The target is an HTH arsR-type domain-containing protein from Actinomycetes: MLADPTRLQLAGLLLDEEQSVSELATQLGKPVPAVSQHLAKMRMARLVTTRKVGTSVLYRVENGHVRQLVIDTIGHVEHLLDDVPAHHRAEGSAS

The starting design was an 88-residue minibinder: PSPAEREQRRLLIDVLIDLMEDEVAVYRALVERLGIAEEEYERAVRALDEVRALAARGDYGDESYREVFAVMRRGNPKSRRFYEEFAQ

Predicted starting complex, target first:
């Protein structure tokens, strides 16, 4: 099993769509407070921003430069973070 | 830079260190479990150590700030262009 890189995983999930802290925590299997702390830190650094929709607060990547940074950093790492229990998928080099 | 600008730079570098730490952890696991990505691991560790040393100085003026991104560029060539854009 690979390491548990929660902060990178959060960035990856937000590339797909804006989401609430509850949704992100559920997908990562992490406590809401832990995820919320990471997101707040990213927001203060202007890597992510928020939008209110009704009573929900949705997080999203701040802008296109940040989005591209996240894509290049996480795209390769995210693939490796997907469980590779069957070494068979590593044989996809012939694809 | 103003005190507010220095604080913003500090916050950004702190988060970048967080992400670099997670990146190092992933490469470490790849090396340990699969025997791959040793070169990437070594570069990521070196870059993380250098950025941490720069941050520990507490100097967020223009030269030190640009040096952080120069270090990140050397440690992760695949993301070099984006670190340059992010620093601007």
């Amino acid at each position: 099993m690979l390491a548990d890189p929660t902060r990178l995983q959060l960035a990856g999930l937000l590339l797909d769509e804006e989401q609430s802290v509850s949704e992100l925590a559920t997908q990562l299997g992490k406590p809401v407070p832990a995820v919320s702390q990471h997101l707040a830190k990213m927001r203060m650094a202007r890597l992510v921003t928020t939008r209110k929709v009704g009573t929900s607060v949705l997080y999203r990547v701040e802008n296109g430069h940040v989005r591209q940074l996240v894509i290049d950093t996480i795209g390769h790492v995210e693939h490796l973070l997907d469980d590779v229990p069957a070494h068979h998928r590593a044989e996809g080099s012939a694809s | 830079p103003s005190p507010a600008e220095r604080e913003q730079r500090r916050l950004l570098i702190d988060v970048l260190i967080d992400l670099m730490e997670d990146e190092v952890a992933v490469y470490r696991a790849l090396v340990e479990r699969l025997g791959i990505a040793e070169e990437e691991y070594e570069r990521a560790v070196r870059a993380l150590d250098e950025v941490r040393a720069l941050a520990a100085r507490g100097d967020y003026g223009d030269e030190s700030y640009r040096e952080v991104f120069a270090v990140m560029r050397r440690g992760n060539p695949k993301s070099r262009r984006f670190y340059e854009e992010f620093a601007q």

At the start, the binder's first helix lay across a site that combined the target's positively charged Arg7 and Lys41 with nonpolar residues such as Pro5, Leu8, Met42, Ala45 and Leu47. Its fourth helix reached target His65 and Leu69. All structures and binding outcomes here are computational predictions, and none comes from an assay.

The first variant, Leu19Glu, replaced a helix 1 leucine that rested against target Arg7. Predicted binding was greatly reduced, and no reliable bound arrangement emerged. Although glutamate can pair with arginine, this position probably needed nonpolar packing, and burying a charge is costly.

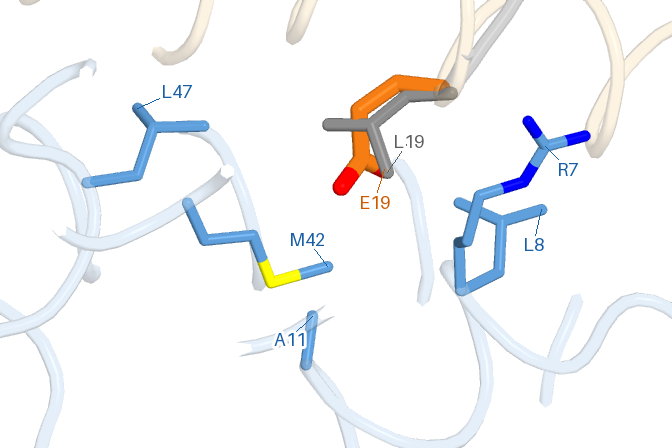
Leu19Glu overlaid on the earlier pose near target Arg7, Leu8 and Ala11, with the old side chain gray, the new one orange and target residues blue. Throughout, dashed lines are the polar contacts of just the one model drawn; the description keeps to bonds found in a majority of the models.

Val15Tyr + Ser79Arg changed a helix 1 valine nestled among target Lys41, Met42, Ala45 and Leu47, and a helix 4 serine that grazed target Asp72 and Thr73. The pair was predicted to weaken binding severely. The binder could not be placed with confidence. Tyrosine may have been too large for the valine's niche, but neither replacement was tested alone.

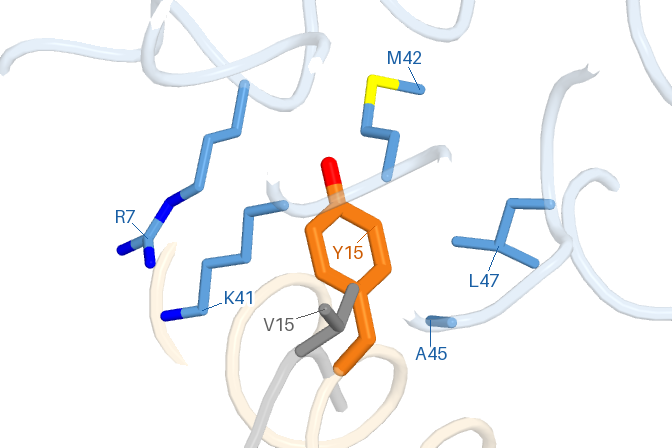
Val15Tyr among target Lys41, Met42, Ala45 and Leu47.

Ser79Ala removed the hydroxyl from that same serine beside target Asp72 and Thr73. Predicted binding improved, making this the best design so far. The binder shifted, and its alanine met target His76. Binder Leu19 and Phe69 gained contacts with target Ala11 and Leu69, respectively, while binder Leu11 and Phe82 lost packing and Glu85 lost a hydrogen bond. Alanine's preference for helices may have favored the new fit.

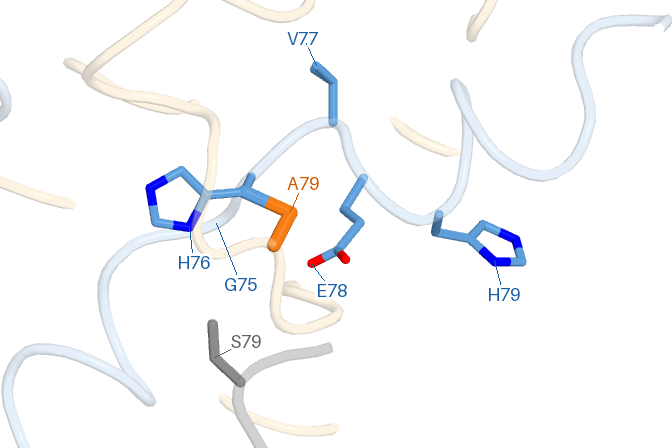
Ser79Ala near target Gly75, His76 and Val77, with the old binder overlaid on the new pose.

With Ala79 carried forward, Asp14Gln neutralized a helix 1 aspartate that formed a salt bridge with target Lys41. This reduced predicted binding. Glutamine found no lasting partner, and a new contact between binder Leu34 and target Val84 apparently did not make up for the lost charge pair.

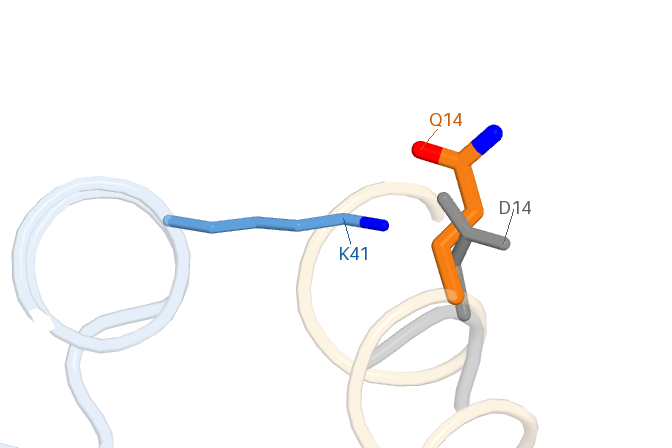
Asp14Gln beside target Lys41.

Asp22Tyr replaced a helix 1 aspartate that touched target Pro5, Arg7 and Leu8, hydrogen-bonded to the backbone of the latter two, and formed a salt bridge with that arginine. Predicted binding fell sharply, with no dependable model of the complex. A small carboxylate suits the exposed backbone NH groups at the start of a helix, a role that a bulky ring probably could not fill.

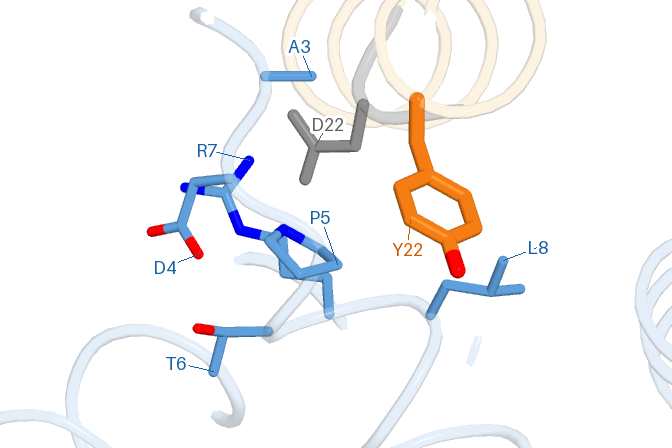
Asp22Tyr near target Pro5, Thr6, Arg7 and Leu8.

Leu19Pro returned to the binder leucine, which now touched target Ala11 as well as Arg7. It was predicted to weaken binding greatly, and the binder's placement became uncertain. Proline lacks the backbone NH needed for helical hydrogen bonding, so it likely distorted helix 1 as well as removing the leucine's packing.

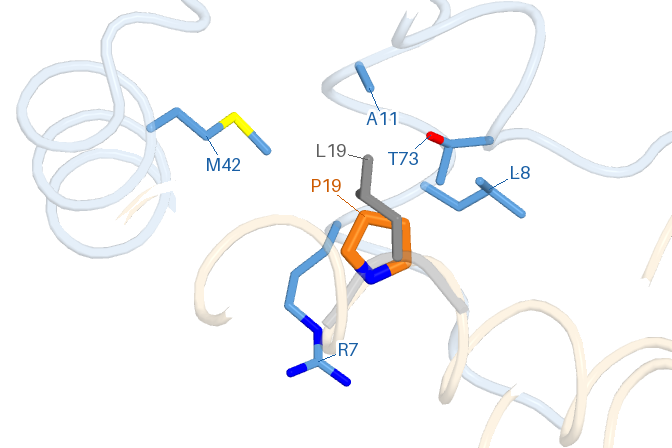
Leu19Pro overlaid on the earlier pose near target Arg7, Leu8 and Ala11.

Glu23Ala + Tyr60Phe altered a helix 1 glutamate that brushed target Leu8, Thr73 and Ile74, and a loop tyrosine with no persistent target contact. Predicted binding improved, and both replacements joined the best design so far. In the shifted complex, the alanine only skimmed target Leu8 and Val77, and the phenylalanine had no steady target partner. These contacts did not explain the gain or show which replacement mattered.

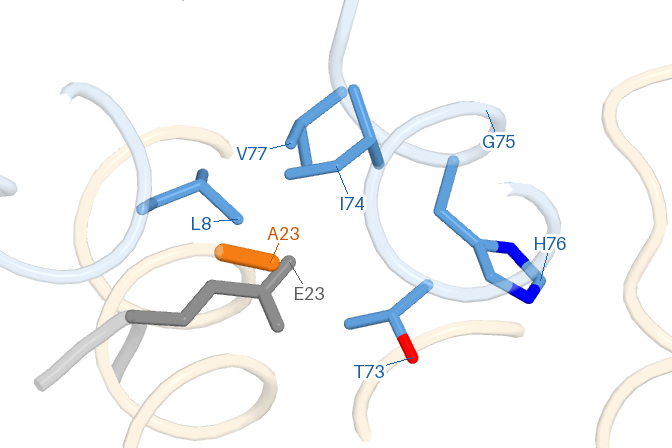
Glu23Ala near target Leu8, Thr73, Ile74 and Val77.

Leu16Phe enlarged a helix 1 side chain lying against target Leu69. Predicted binding was essentially unchanged, so leucine stayed. As the binder moved, the ring reached target Leu47, Leu69 and Val70, and binder Arg33 met target Leu2. The patch seemed to accommodate a larger nonpolar group without rewarding it.

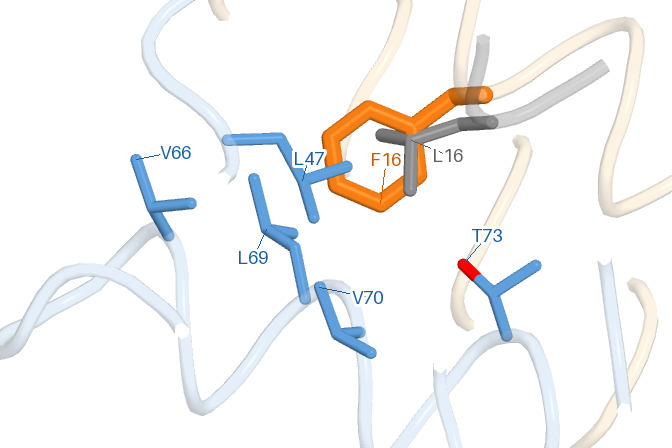
Leu16Phe beside target Leu47, Leu69 and Val70.

Leu16Ile + Val26Lys changed that same leucine and a helix 1 valine resting on target Pro5. The loss of predicted binding was large, and no trustworthy complex was obtained. Lysine's charge may have suited the nonpolar surface poorly, although isoleucine's different branching could also have contributed.

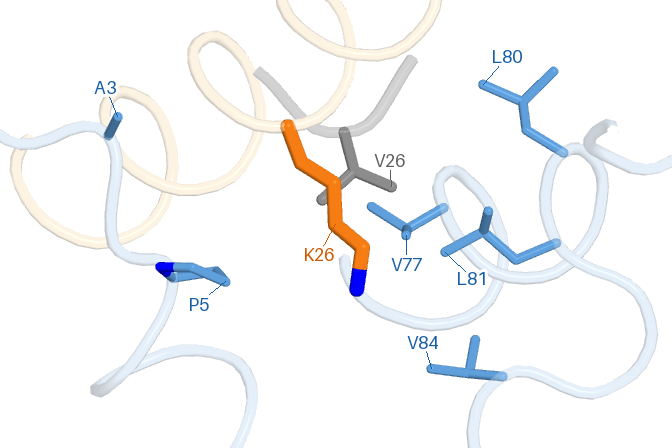
Val26Lys near target Pro5, Val77 and Leu81.

Glu21Leu replaced a helix 1 glutamate that formed a salt bridge with target Arg7. It was predicted to weaken binding. The binder shifted, and leucine made only glancing contact with the arginine, suggesting that the negative charge had been the useful feature.

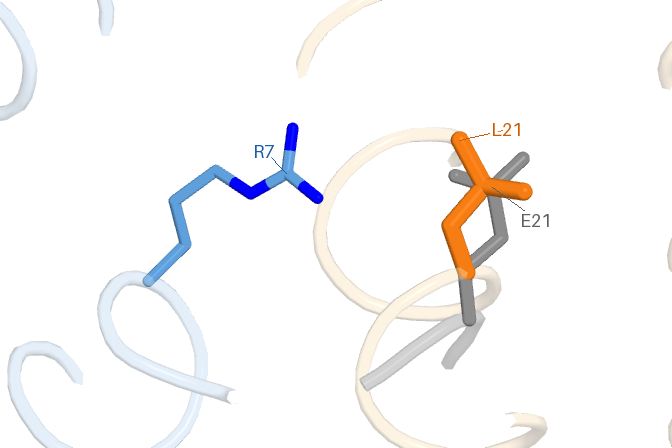
Glu21Leu beside target Arg7.

Asp18Tyr changed a helix 1 aspartate that lay against target Arg7 and formed salt bridges with both it and target Lys41. Predicted binding dropped steeply, leaving no credible bound arrangement. Lost charge pairing, crowding by the ring, or both could have been responsible.

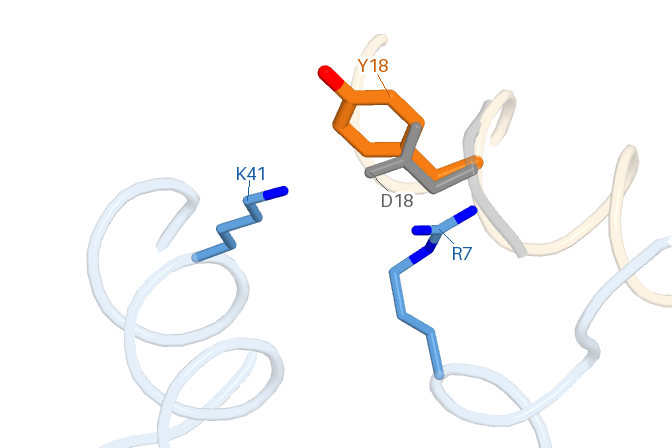
Asp18Tyr with target Arg7 and Lys41.

Asp22Tyr was then tried on the updated design, where the aspartate still held target Pro5, Arg7 and Leu8. Predicted binding was again greatly reduced, and the binder had no well-defined placement. The intervening replacements had apparently not lessened its reliance on this aspartate.

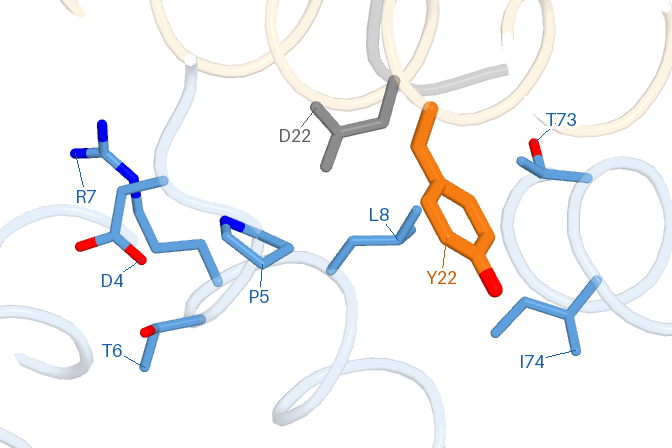
Asp22Tyr near target Pro5, Arg7, Leu8 and Ile74.

Pro77Gly replaced a proline in the loop before helix 4 that had no stable contact with the target. This was predicted to strengthen binding, and the variant became the best design so far. The binder repositioned, with backbone-to-backbone hydrogen bonds joining its Gly77 to target Asp72 and Gly75, and its Ala79 to target Ile74. Binder Leu19 and Met20 gained packing against target Ile74 and Thr73, respectively, while binder Tyr27 and Leu30 lost contacts. Glycine's flexibility and free NH probably let the loop fit against the target backbone.

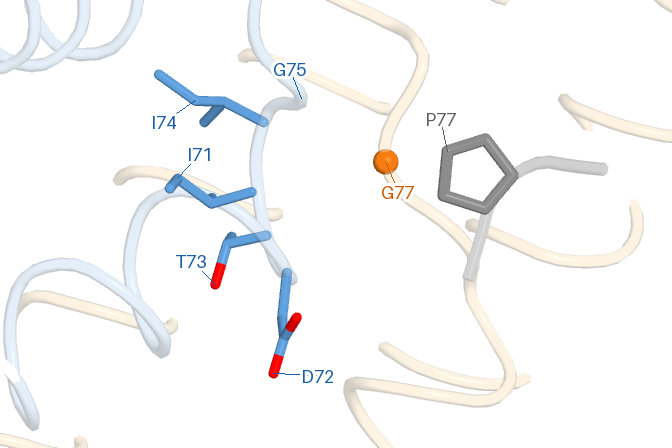
Pro77Gly near target Asp72, Ile74 and Gly75, with the old binder overlaid on the new pose.

Tyr83Lys changed a helix 4 tyrosine that by now lay against target Pro5 and Gln9. Predicted binding was reduced. Lysine touched target His79 instead, and the displaced binder gained contacts around target Val77 but lost its recent ones with target Thr73 and Ile74. The ring may have helped hold the more favorable orientation.

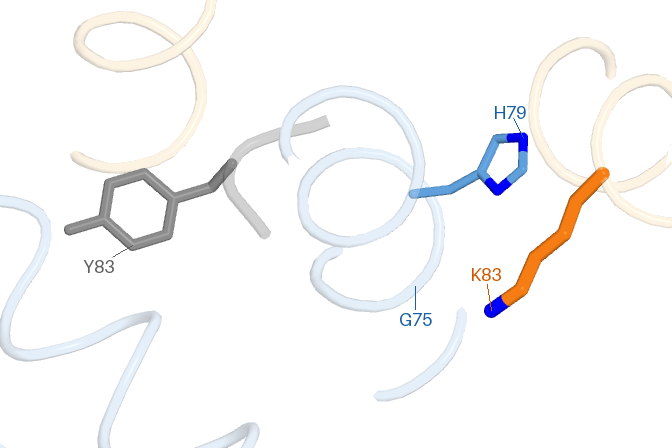
Tyr83Lys near target Gly75 and His79, with the old binder overlaid on the new pose.

Leu12Val + Lys78Val shortened a helix 1 leucine touching target Leu47 and replaced a loop lysine in light contact with target Ile74 and Gly75. Together they were predicted to weaken binding greatly. Binder Val12 met target Ala45 instead, and binder Val78 had no consistent partner. The complex shifted, costing binder Leu19 and Met20 some of their packing. Either shorter reach in the helix or an altered loop shape might explain the loss.

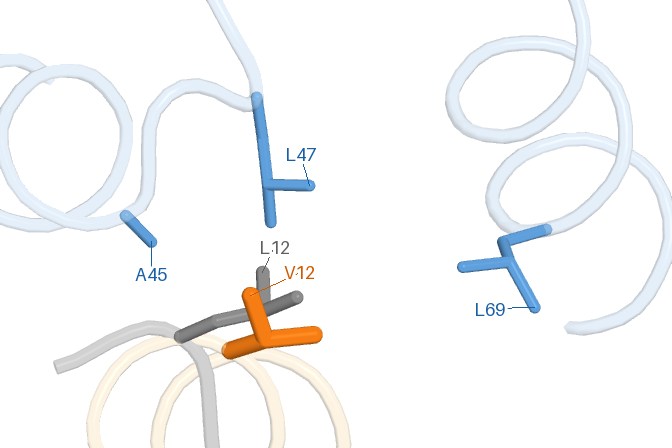
Leu12Val near target Ala45, Leu47 and Leu69.

Glu21Leu was repeated with binder Gly77 in place, the glutamate still paired with target Arg7. This time the reduction in predicted binding was large. Leucine made no sustained contact, and the binder moved, gaining contacts with target Val77 but losing some with target Leu47 and Ile74. Both attempts pointed to the value of the salt bridge.

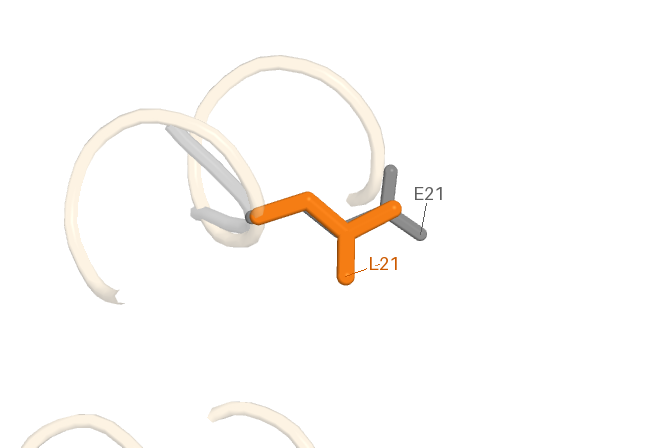
Glu21Leu with the old binder overlaid on the new pose and no target residue close enough to draw.

Leu19Glu + Asp22Glu changed the helix 1 leucine now touching target Arg7, Ala11 and Ile74, and lengthened the aspartate bonded to the backbone of target Arg7 and Leu8. Predicted binding was severely reduced, and no convincing complex emerged. Leu19Glu had already been damaging alone, so this variant could not show whether binder position 22 would tolerate glutamate.

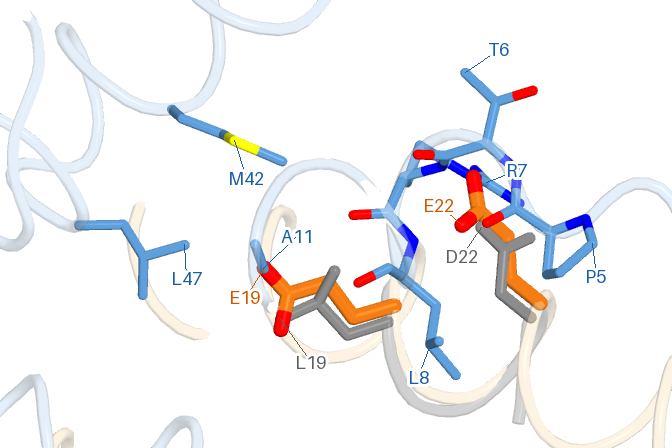
Leu19Glu + Asp22Glu overlaid on the earlier pose near target Pro5, Arg7, Leu8 and Ala11.

The best design overall carried Glu23Ala + Tyr60Phe + Pro77Gly + Ser79Ala, with a confidently modelled interface and predicted binding greatly improved over the start: PSPAEREQRRLLIDVLIDLMEDAVAVYRALVERLGIAEEEYERAVRALDEVRALAARGDFGDESYREVFAVMRRGNGKARRFYEEFAQ

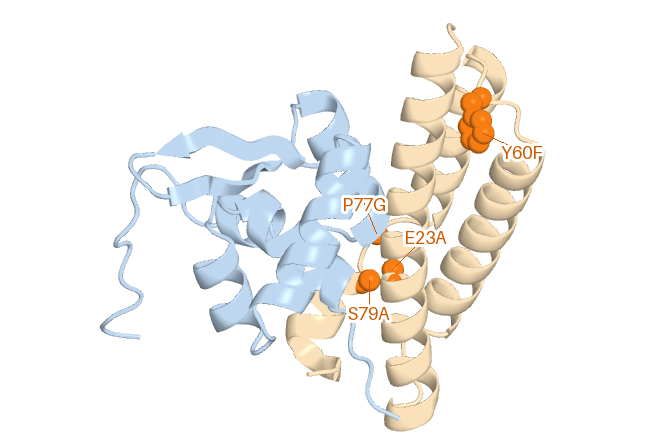
The whole final complex, with the target pale blue, the binder pale orange and side chains that differ from the start as orange spheres.

For this target, the predictions favored a binder helix with acidic side chains facing target Arg7 and Lys41. Binder Asp14, Asp18, Glu21 and Asp22 supplied these salt bridges, and Asp22 also hydrogen-bonded to the target backbone. Alongside them, the predictions favored nonpolar binder residues: leucine at 19 and either leucine or phenylalanine at 16. Binder Leu12, Val15 and Val26 also seemed worth keeping, though they were changed only in pairs.

Further along the binder, the predictions favored glycine at 77 and alanine at 79, whose backbones paired with the target stretch from Asp72 to Gly75, and tyrosine at 83 against target Pro5 and Gln9. Binder Arg80 added backbone hydrogen bonds and a salt bridge to target Asp16, but was never varied. The changes to avoid, by these predictions, were neutralizing the four acidic residues, putting glutamate or proline at 19, and exchanging the ring at 83 for lysine.